# Shaping a minibinder against an EfeO-type cupredoxin-like domain

## The starting complex

The starting design is a 66-residue minibinder of three helices, set against an EfeO-type cupredoxin-like domain-containing protein from Polycladomyces. All structures and effects on binding described here are computed rather than measured, and may be mistaken.

Target sequence: MKKGMTTLAIAMSLMLGLVGCAGGNQSQQSGKTSGQVIEISASNFQFKPNKIEIPANKDVTLKLKVANGMHSLEVPGLDVNLQGDGETAVVRAKPGTYPFFCNIPCGVGHAKMKGTIVAK

Starting binder sequence: DQAEENFRQFQAGLREEWREERRRVSARAFIRKQERIIRRIRQPSFNERNVPRYIRFVRDYVRANP

Predicted starting complex, target first:
Amino acid sequence: MKKGMTTLAIAMSLMLGLVGCAGGNQSQQSGKTSGQVIEISASNFQFKPNKIEIPANKDVTLKLKVANGMHSLEVPGLDVNLQGDGETAVVRAKPGTYPFFCNIPCGVGHAKMKGTIVAK
Amino acid sequence: DQAEENFRQFQAGLREEWREERRRVSARAFIRKQERIIRRIRQPSFNERNVPRYIRFVRDYVRANP
């Protein structure tokens, strides 16, 4: 039995969240693009940009670029968790403010790697 | 050595994160979360072969610093 990145529990959670009873926001991590593309650059120890406005209720593609170090982009309110350079997620967000952060312990500045997405 | 520098940075970041989180989450929950993160890292500078080394550090550090 394979262990690791493809655990059944992880797949079940993602599939249920994408297919099932997700109320409100939608997201899909697939390498596809749809709508406006916003590239977010992560470096030691910041995101650029760290304040982002997107249109509510429309497709937007978030793309992670890792300029140095090891960094991720997690947006819990949009169910986004990009773990690699060049990865994308298509989101459709209801109006609101969605904090994002790096979830890889990337160094002493790790706790400062935050930003916000505002959908309106 | 890039691999050693990546690991040193990870260690420093993990110490900071556990310090911030240990009042809010259990050691078990924190370790499981870090294991999921480590197994999903997909970066050119990260060799999947090092996953056991990273996980061992997380377990050892958290358990020694409750």
């Amino acid at each position: 039995m394979k262990k690791g990145m493809t655990t059944l529990a992880i797949a079940m959670s993602l599939m249920l969240g994408l297919v099932g009873c997700a109320g409100g926001n939608q997201s899909q991590q697939s390498g596809k693009t749809s709508g406006q593309v916003i590239e977010i650059s992560a470096s030691n120890f910041q995101f650029k940009p760290n304040k982002i406005e997107i249109p509510a209720n429309k497709d937007v593609t978030l793309k992670l670029k890792v300029a140095n170090g090891m960094h991720s982009l997690e947006v819990p309110g949009l169910d986004v968790n990009l773990q690699g350079d060049g990865e994308t997620a298509v989101v459709r967000a209801k109006p609101g403010t969605y904090p994002f952060f790096c979830n890889i312990p990337c160094g002493v500045g790790h706790a400062k790697m935050k930003g916000t997405i505002v959908a309106k | 050595d890039q691999a050693e520098e990546n690991f040193r940075q990870f260690q420093a970041g993990l110490r900071e994160e556990w310090r911030e989180e240990r009042r809010r989450v259990s050691a078990r929950a924190f370790i499981r979360k870090q294991e999921r993160i480590i197994r999903r890292i997909r970066q050119p500078s990260f060799n999947e072969r090092n996953v056991p080394r990273y996980i061992r550090f997380v377990r050892d550090y958290v358990r020694a610093n409750p």

The binder sits mainly on loops of the target. In helix 1, Gln9 makes a backbone hydrogen bond with target Gly107, Phe10 and Leu14 rest on target Pro105, and Glu17 hydrogen-bonds to target His110. Binder Ile37 and Ile41 meet target Ile104, while binder Asn6, Gln43 and Phe46 gather around target Met70. Binder Arg42 pairs its backbone with that of target Gln83 and forms a salt bridge with target Glu87.

Each mutant is made from the best design so far and compared with it. All mutations are in the binder.

## Helix 1 and the loop after helix 2

The first mutant combines Gln9Glu, Phe10Tyr, Glu48Gln and Asp60Glu, and it scores below the starting design. Glu9 loses the backbone hydrogen bond and close contact with target Gly107, while Tyr10 keeps target Pro105 and adds Ile104. Positions 48 and 60, in helix 3, have no lasting contact with the target. The loss at position 9 is a plausible cause, but no mutation is tested alone, and none is kept.

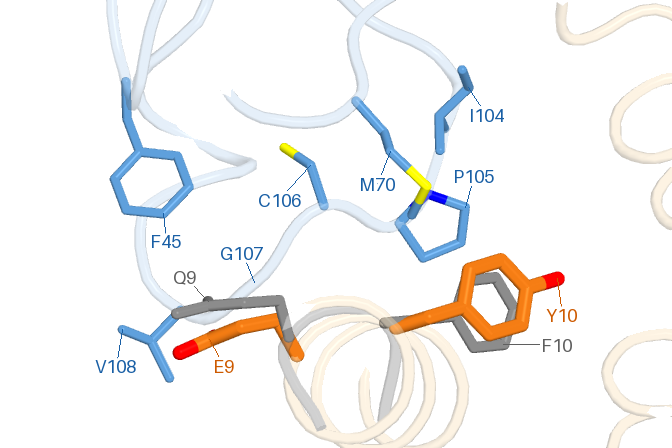
Gln9Glu and Phe10Tyr near target Ile104, Pro105 and Gly107, with old side chains in gray, new ones in orange and target residues in blue. Each close-up shows one of several predicted models, with close polar atoms joined by dashes; the text counts only contacts that most of the models share.

Arg42Lys, in the loop, ranks worse. Lysine keeps the backbone bond with target Gln83 and adds one with Asp85, but the salt bridge to target Glu87 disappears. Positive charge alone seems insufficient, perhaps because the bridge needs arginine's reach and broad guanidinium group.

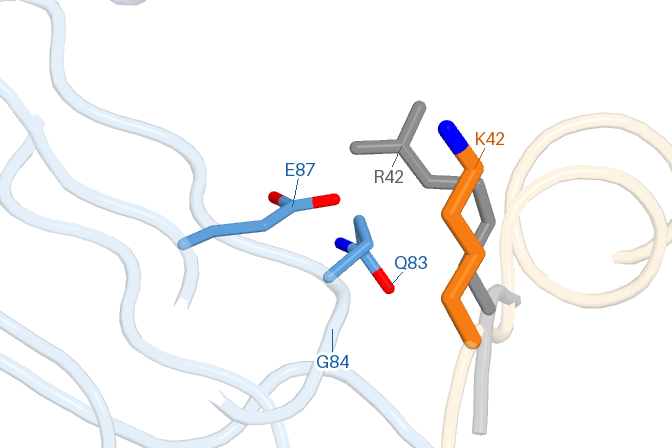
Arg42Lys with target Gln83, Gly84 and Glu87.

Gly13Leu is predicted to destabilize the complex greatly. Gly13, in helix 1, just grazes target Pro105, Cys106, Gly107 and His110, and with leucine the binder can no longer be placed reliably. The helix probably lies too close to the target here to admit a large side chain.

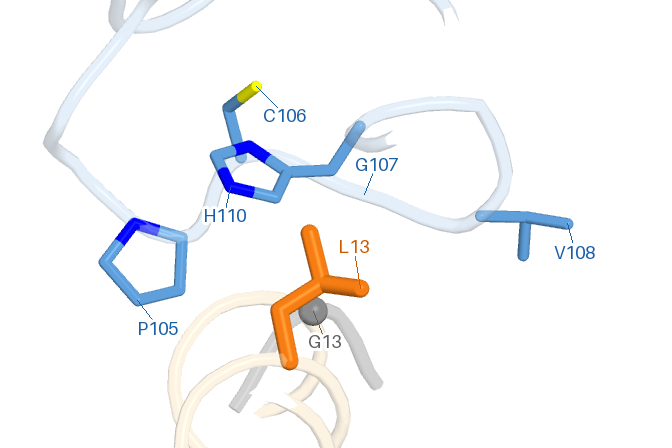
Gly13Leu with target Pro105, Cys106, Gly107 and His110.

Gln43Leu leaves the ranking essentially unchanged and is not adopted. Glutamine hydrogen-bonds to the backbone of target His71 and Gln83. Leucine gives up these bonds, stays against target Met70 and reaches Val66, Gly84 and Asp85, so the added packing appears to offset the lost polar contacts.

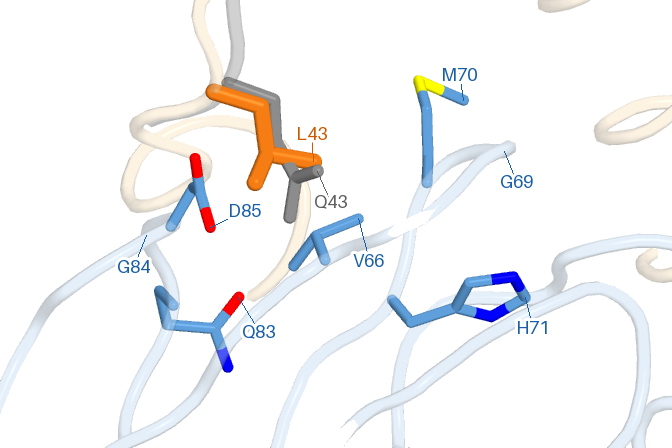
Gln43Leu with target Val66, Met70, His71 and Gln83 to Asp85.

## Around target Gln83 and Met70

Arg40Asn, at the end of helix 2, scores above the starting design and becomes the best design so far. Arginine brushes target Asn81 and Gln83, and asparagine only Gln83. The new contacts arise elsewhere, as binder Arg42 settles against target Gln83 and binder Ala12 against target Gly107. Removing a long, little-used side chain may let the binder seat more closely.

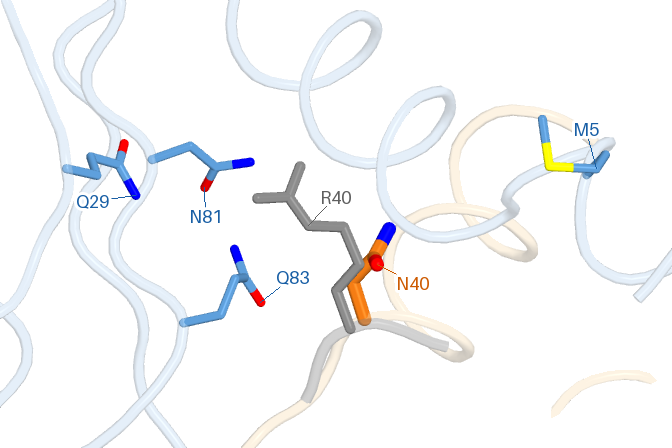
Arg40Asn with target Asn81 and Gln83.

With Phe46Leu, the design ranks worse. The phenylalanine ring in the binder's loop lies against target Met70, which the smaller leucine scarcely reaches. Binder Ala12, Glu16 and Glu17 also lose packing contacts, suggesting that this aromatic–methionine pairing helps position helix 1 as well.

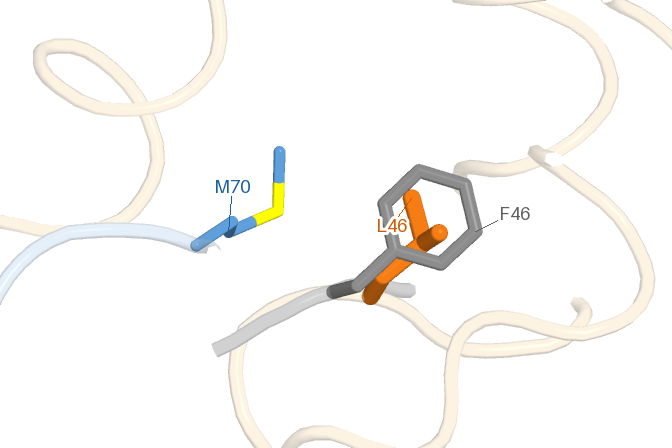
Phe46Leu with target Met70.

Tyr54Arg, in helix 3, scores far below the best design so far. Both residues make only glancing contact with target Met70, so direct contacts do not explain the size of the drop. Binder Ala12 leaves target Gly107, and binder Glu16 shifts from target Ala111 to Val108. The tyrosine may support the binder's own fold in a way that a charged, flexible residue cannot.

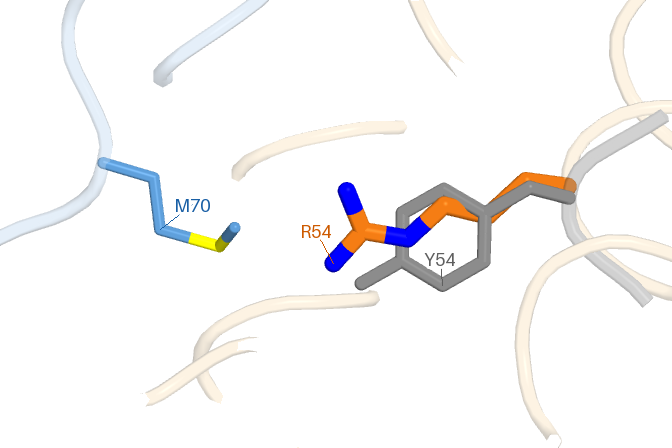
Tyr54Arg with target Met70.

Together, Glu5Arg, Gln9Met, Gln43Phe and Ile55Val are predicted to stabilize the complex, and all four are carried forward. Met9 retains the backbone bond with target Gly107 and extends to target Phe45 and Cys106. Phe43 trades glutamine's hydrogen bonds for broad contact with target Val66, Met70, Gln83, Gly84 and Asp85. Binder Glu16 gains a hydrogen bond to the backbone of target Gly109, and binder Glu20 meets target Ala111. Positions 5 and 55 stay clear of the target. Wider packing at 9 and 43 is an attractive explanation, but the credit belongs to the set, especially as leucine at 43 brought no gain.

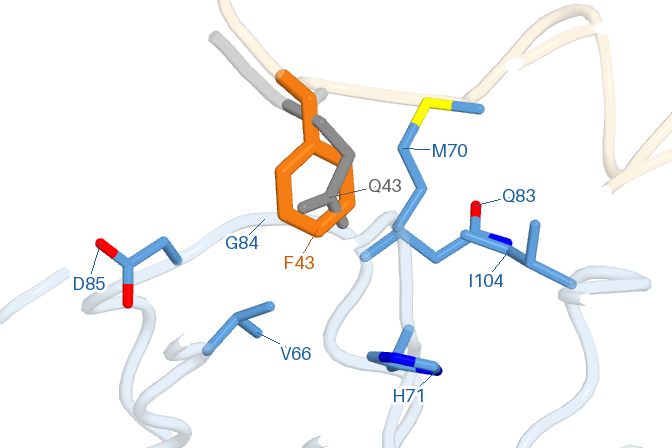
Gln43Phe with target Val66, Met70, His71 and Gln83 to Asp85.

## The target surface from Asn103 to Ala111

Gln34Met, in helix 2, ranks better and is retained. Glutamine only skims target Pro105, whereas methionine lies against its ring. Binder Ile37 and Asn40 also gain backbone hydrogen bonds to target Gln83. The benefit could come from the nonpolar contact or from a better seating of the whole helix.

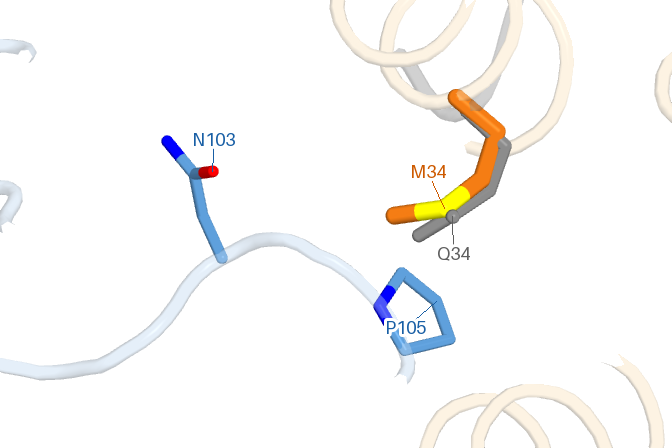
Gln34Met with target Asn103 and Pro105.

For Glu17Phe, the prediction is a strongly destabilized complex. Phenylalanine still touches target His110 but cannot replace the glutamate's hydrogen bond, and binder Ala12 loses target Gly107. This histidine appears to favor a polar partner over a bulky ring.

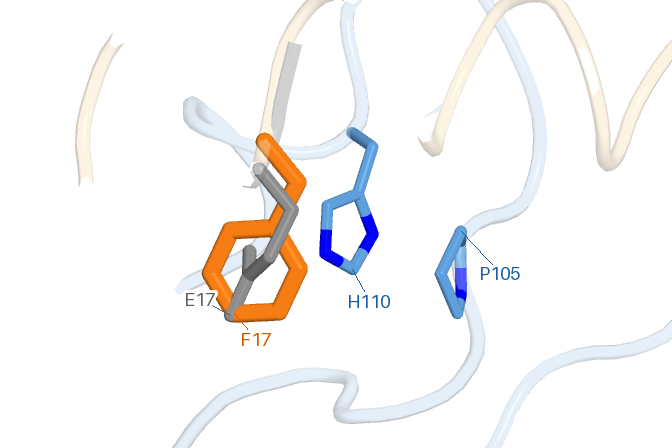
Glu17Phe with target Pro105 and His110.

Ile37Phe ranks far worse. The backbone bond to target Gln83 and the contact with target Asn103 survive, but contact with target Ile104 is lost. A flat, larger ring presumably cannot fit where the branched aliphatic side chain does.

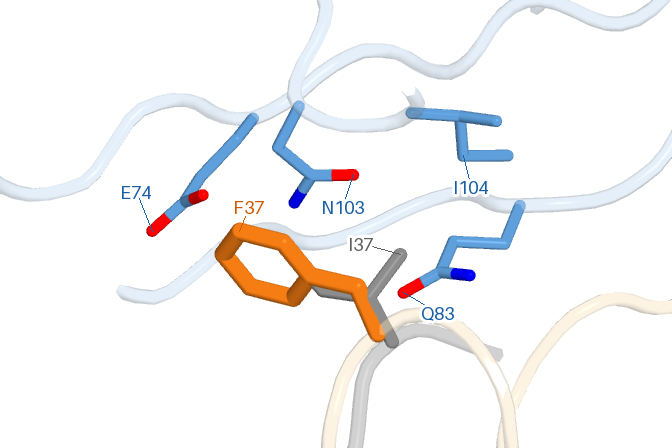
Ile37Phe with target Gln83, Asn103 and Ile104.

Ala12Phe scores about level with the best design so far, and alanine stays. The ring adds target Val108 to the existing contact with Gly107, while binder Glu16 loses its packing against target Gly109. This position on helix 1 seems to have room for bulk without profiting from it.

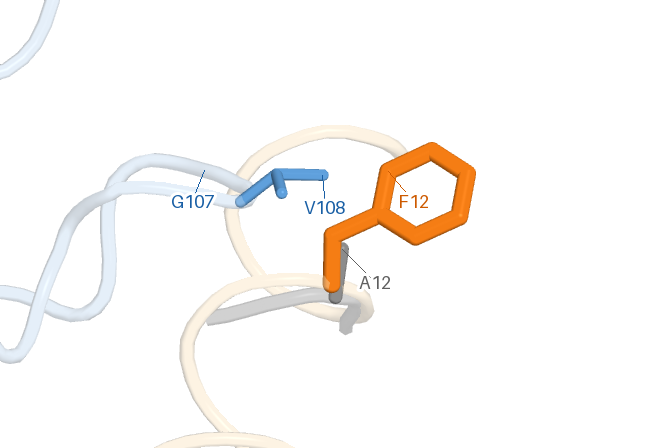
Ala12Phe with target Gly107 and Val108.

Leu14Val is predicted to destabilize the complex. Valine still reaches target Pro105, but binder Glu16 and Glu17 lose packing against target Gly109 and His110, and binder Ile37 loses its bond to target Gln83. Shorter and less suited to a helix, valine may disturb the placement of its neighbors.

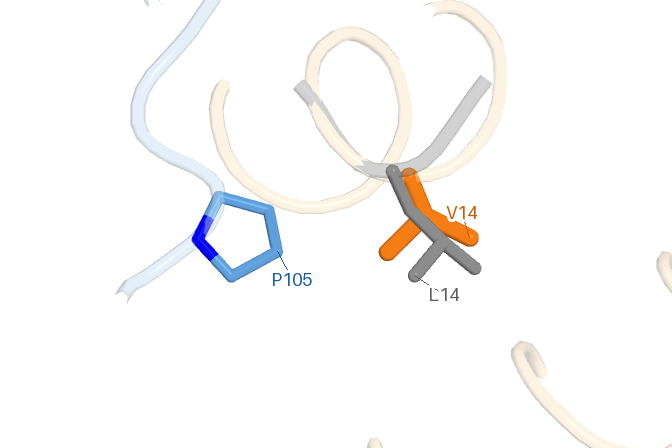
Leu14Val with target Pro105.

Met34Val makes no appreciable difference to the ranking, and methionine is kept. Valine has no persistent contact with the target, so touching target Pro105 is unlikely to be the whole reason for methionine's earlier gain. What both residues share, unlike glutamine, is nonpolar character, which may suit the local environment in the binder.

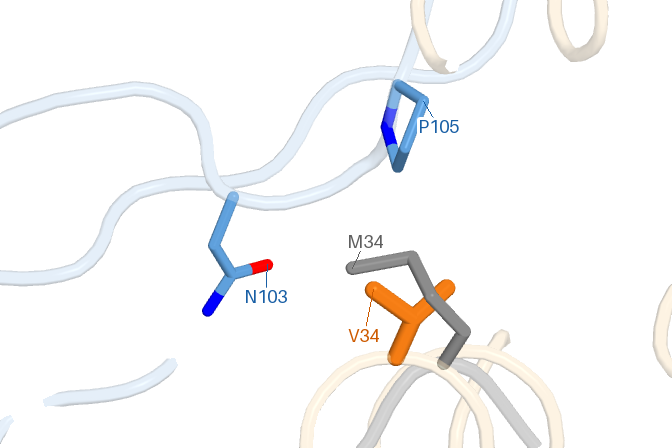
Met34Val with target Asn103 and Pro105.

Ile41Gln, in the loop, scores far below the best design so far. Glutamine keeps contact with target Ile104, which binder Phe10 now also reaches, and forms a hydrogen bond to target Gln83. However, binder Ile37 and Asn40 lose their backbone bonds to that same residue, and binder Glu16 no longer rests on target Gly109. The new bond seems poor compensation for placing a polar amide in a hydrophobic contact.

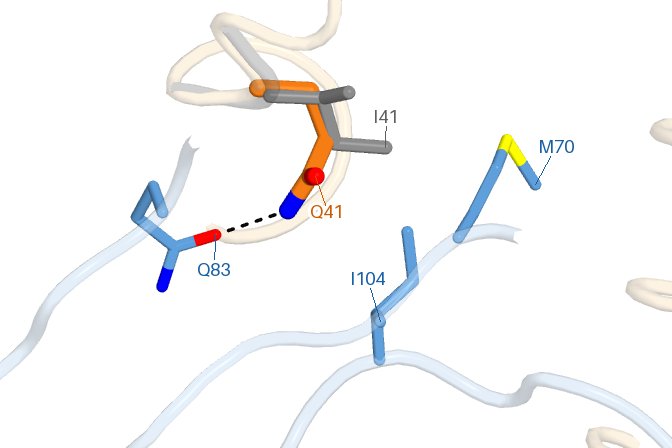
Ile41Gln with target Met70, Gln83 and Ile104.

Gly13Ala ranks worse. The added methyl group presses against target Pro105, Gly107 and His110, while binder Ala12 loses target Gly107 and binder Glu16 loses both its bond and its packing with target Gly109. Taken with the larger penalty for leucine, this suggests that even a small side chain nudges helix 1 out of place.

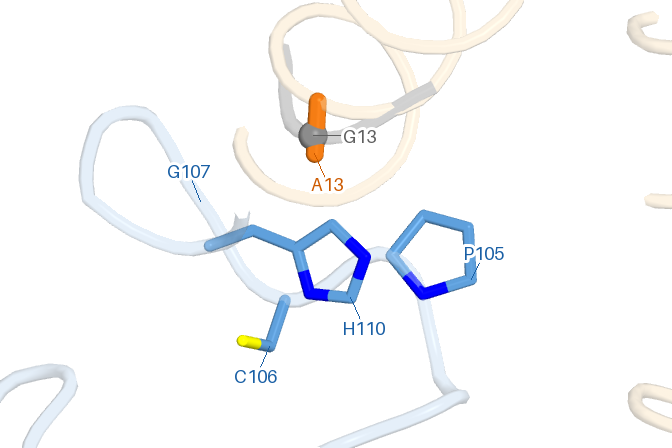
Gly13Ala with target Pro105, Gly107 and His110.

A large destabilization is predicted for Glu16Lys. The glutamate accepts hydrogen bonds from the backbone of target Gly109, His110 and Ala111, where a helix begins. Such sites expose amide NH groups and suit a negative charge. Lysine cannot accept these bonds and moves to target Val108, bonding to its backbone instead, while binder Ala12 loses target Gly107.

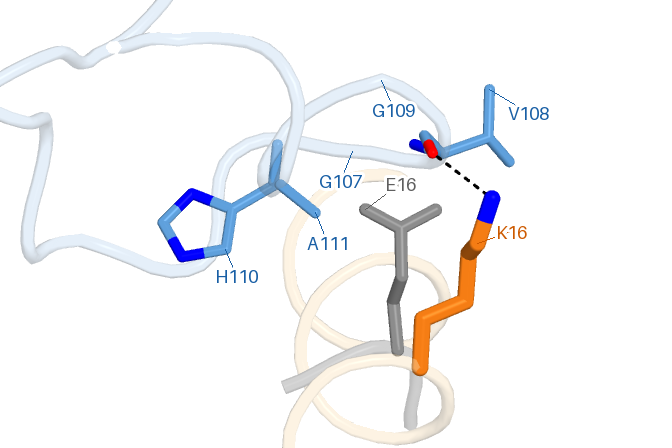
Glu16Lys with target Val108, Gly109, His110 and Ala111.

The mutant carrying Leu14Asp, Glu16Gln, Met34Thr and Ile41Leu ranks far worse. It has no reliably modelled position on the target, so its contacts cannot be read. Aspartate would put a charge beside target Pro105, and glutamine would remove the charge facing the target's backbone amides. Either could be costly, but their effects cannot be separated from the loss of Met34 against target Pro105 or the altered branching beside target Ile104.

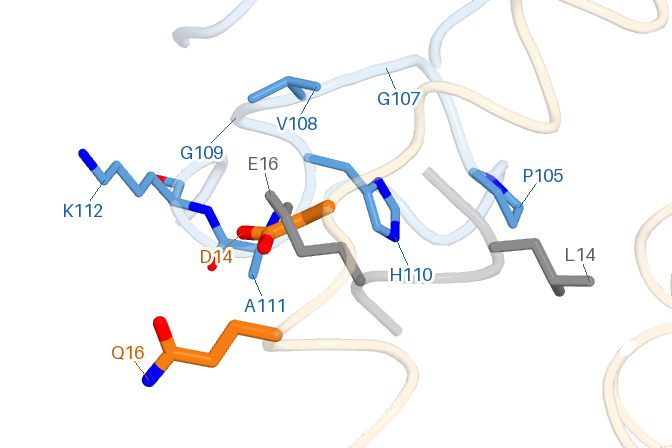
Glu16Gln and Leu14Asp, laid onto the earlier design's pose, with target Pro105 and Gly107 to Ala111.

## The resulting complex

The best design overall carries Glu5Arg, Gln9Met, Gln34Met, Arg40Asn, Gln43Phe and Ile55Val. It ranks far better than the starting design, and its interface is predicted with confidence.

Final binder sequence: DQAERNFRMFQAGLREEWREERRRVSARAFIRKMERIIRNIRFPSFNERNVPRYVRFVRDYVRANP

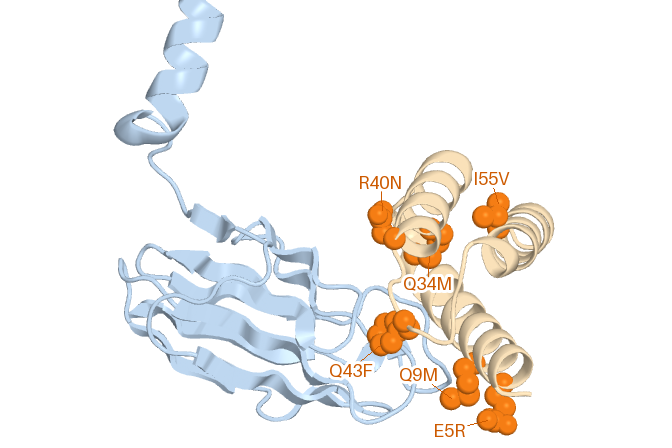
The whole final complex, with the target in pale blue, the binder in pale orange and side chains that differ from the start as orange spheres.

## What the target wants from a binder

The predictions favor a helix lying close along the target's Pro105 to Ala111 segment, with glycine at binder position 13 and glutamates at 16 and 17 facing the target's backbone amides and His110. They favor nonpolar partners for target Ile104 and Pro105, namely Leu14, Ile37 and Ile41, with either methionine or valine at the nearby position 34.

On the other side of the site, the preferred binder has Arg42 bridging to target Glu87, the short Asn40 beside target Gln83, Phe46 against target Met70, and Tyr54 behind the interface. Met9 and Phe43 spread across the target's surface, although they are supported only as part of a combined mutant.

The changes to avoid are any added bulk at 13, a positive charge at 16 or 54, aromatic rings at 17 or 37, a polar residue at 41, lysine at 42, and smaller side chains at 14 or 46. A new contact is often of no predicted benefit when it comes at the expense of those already holding the binder in place.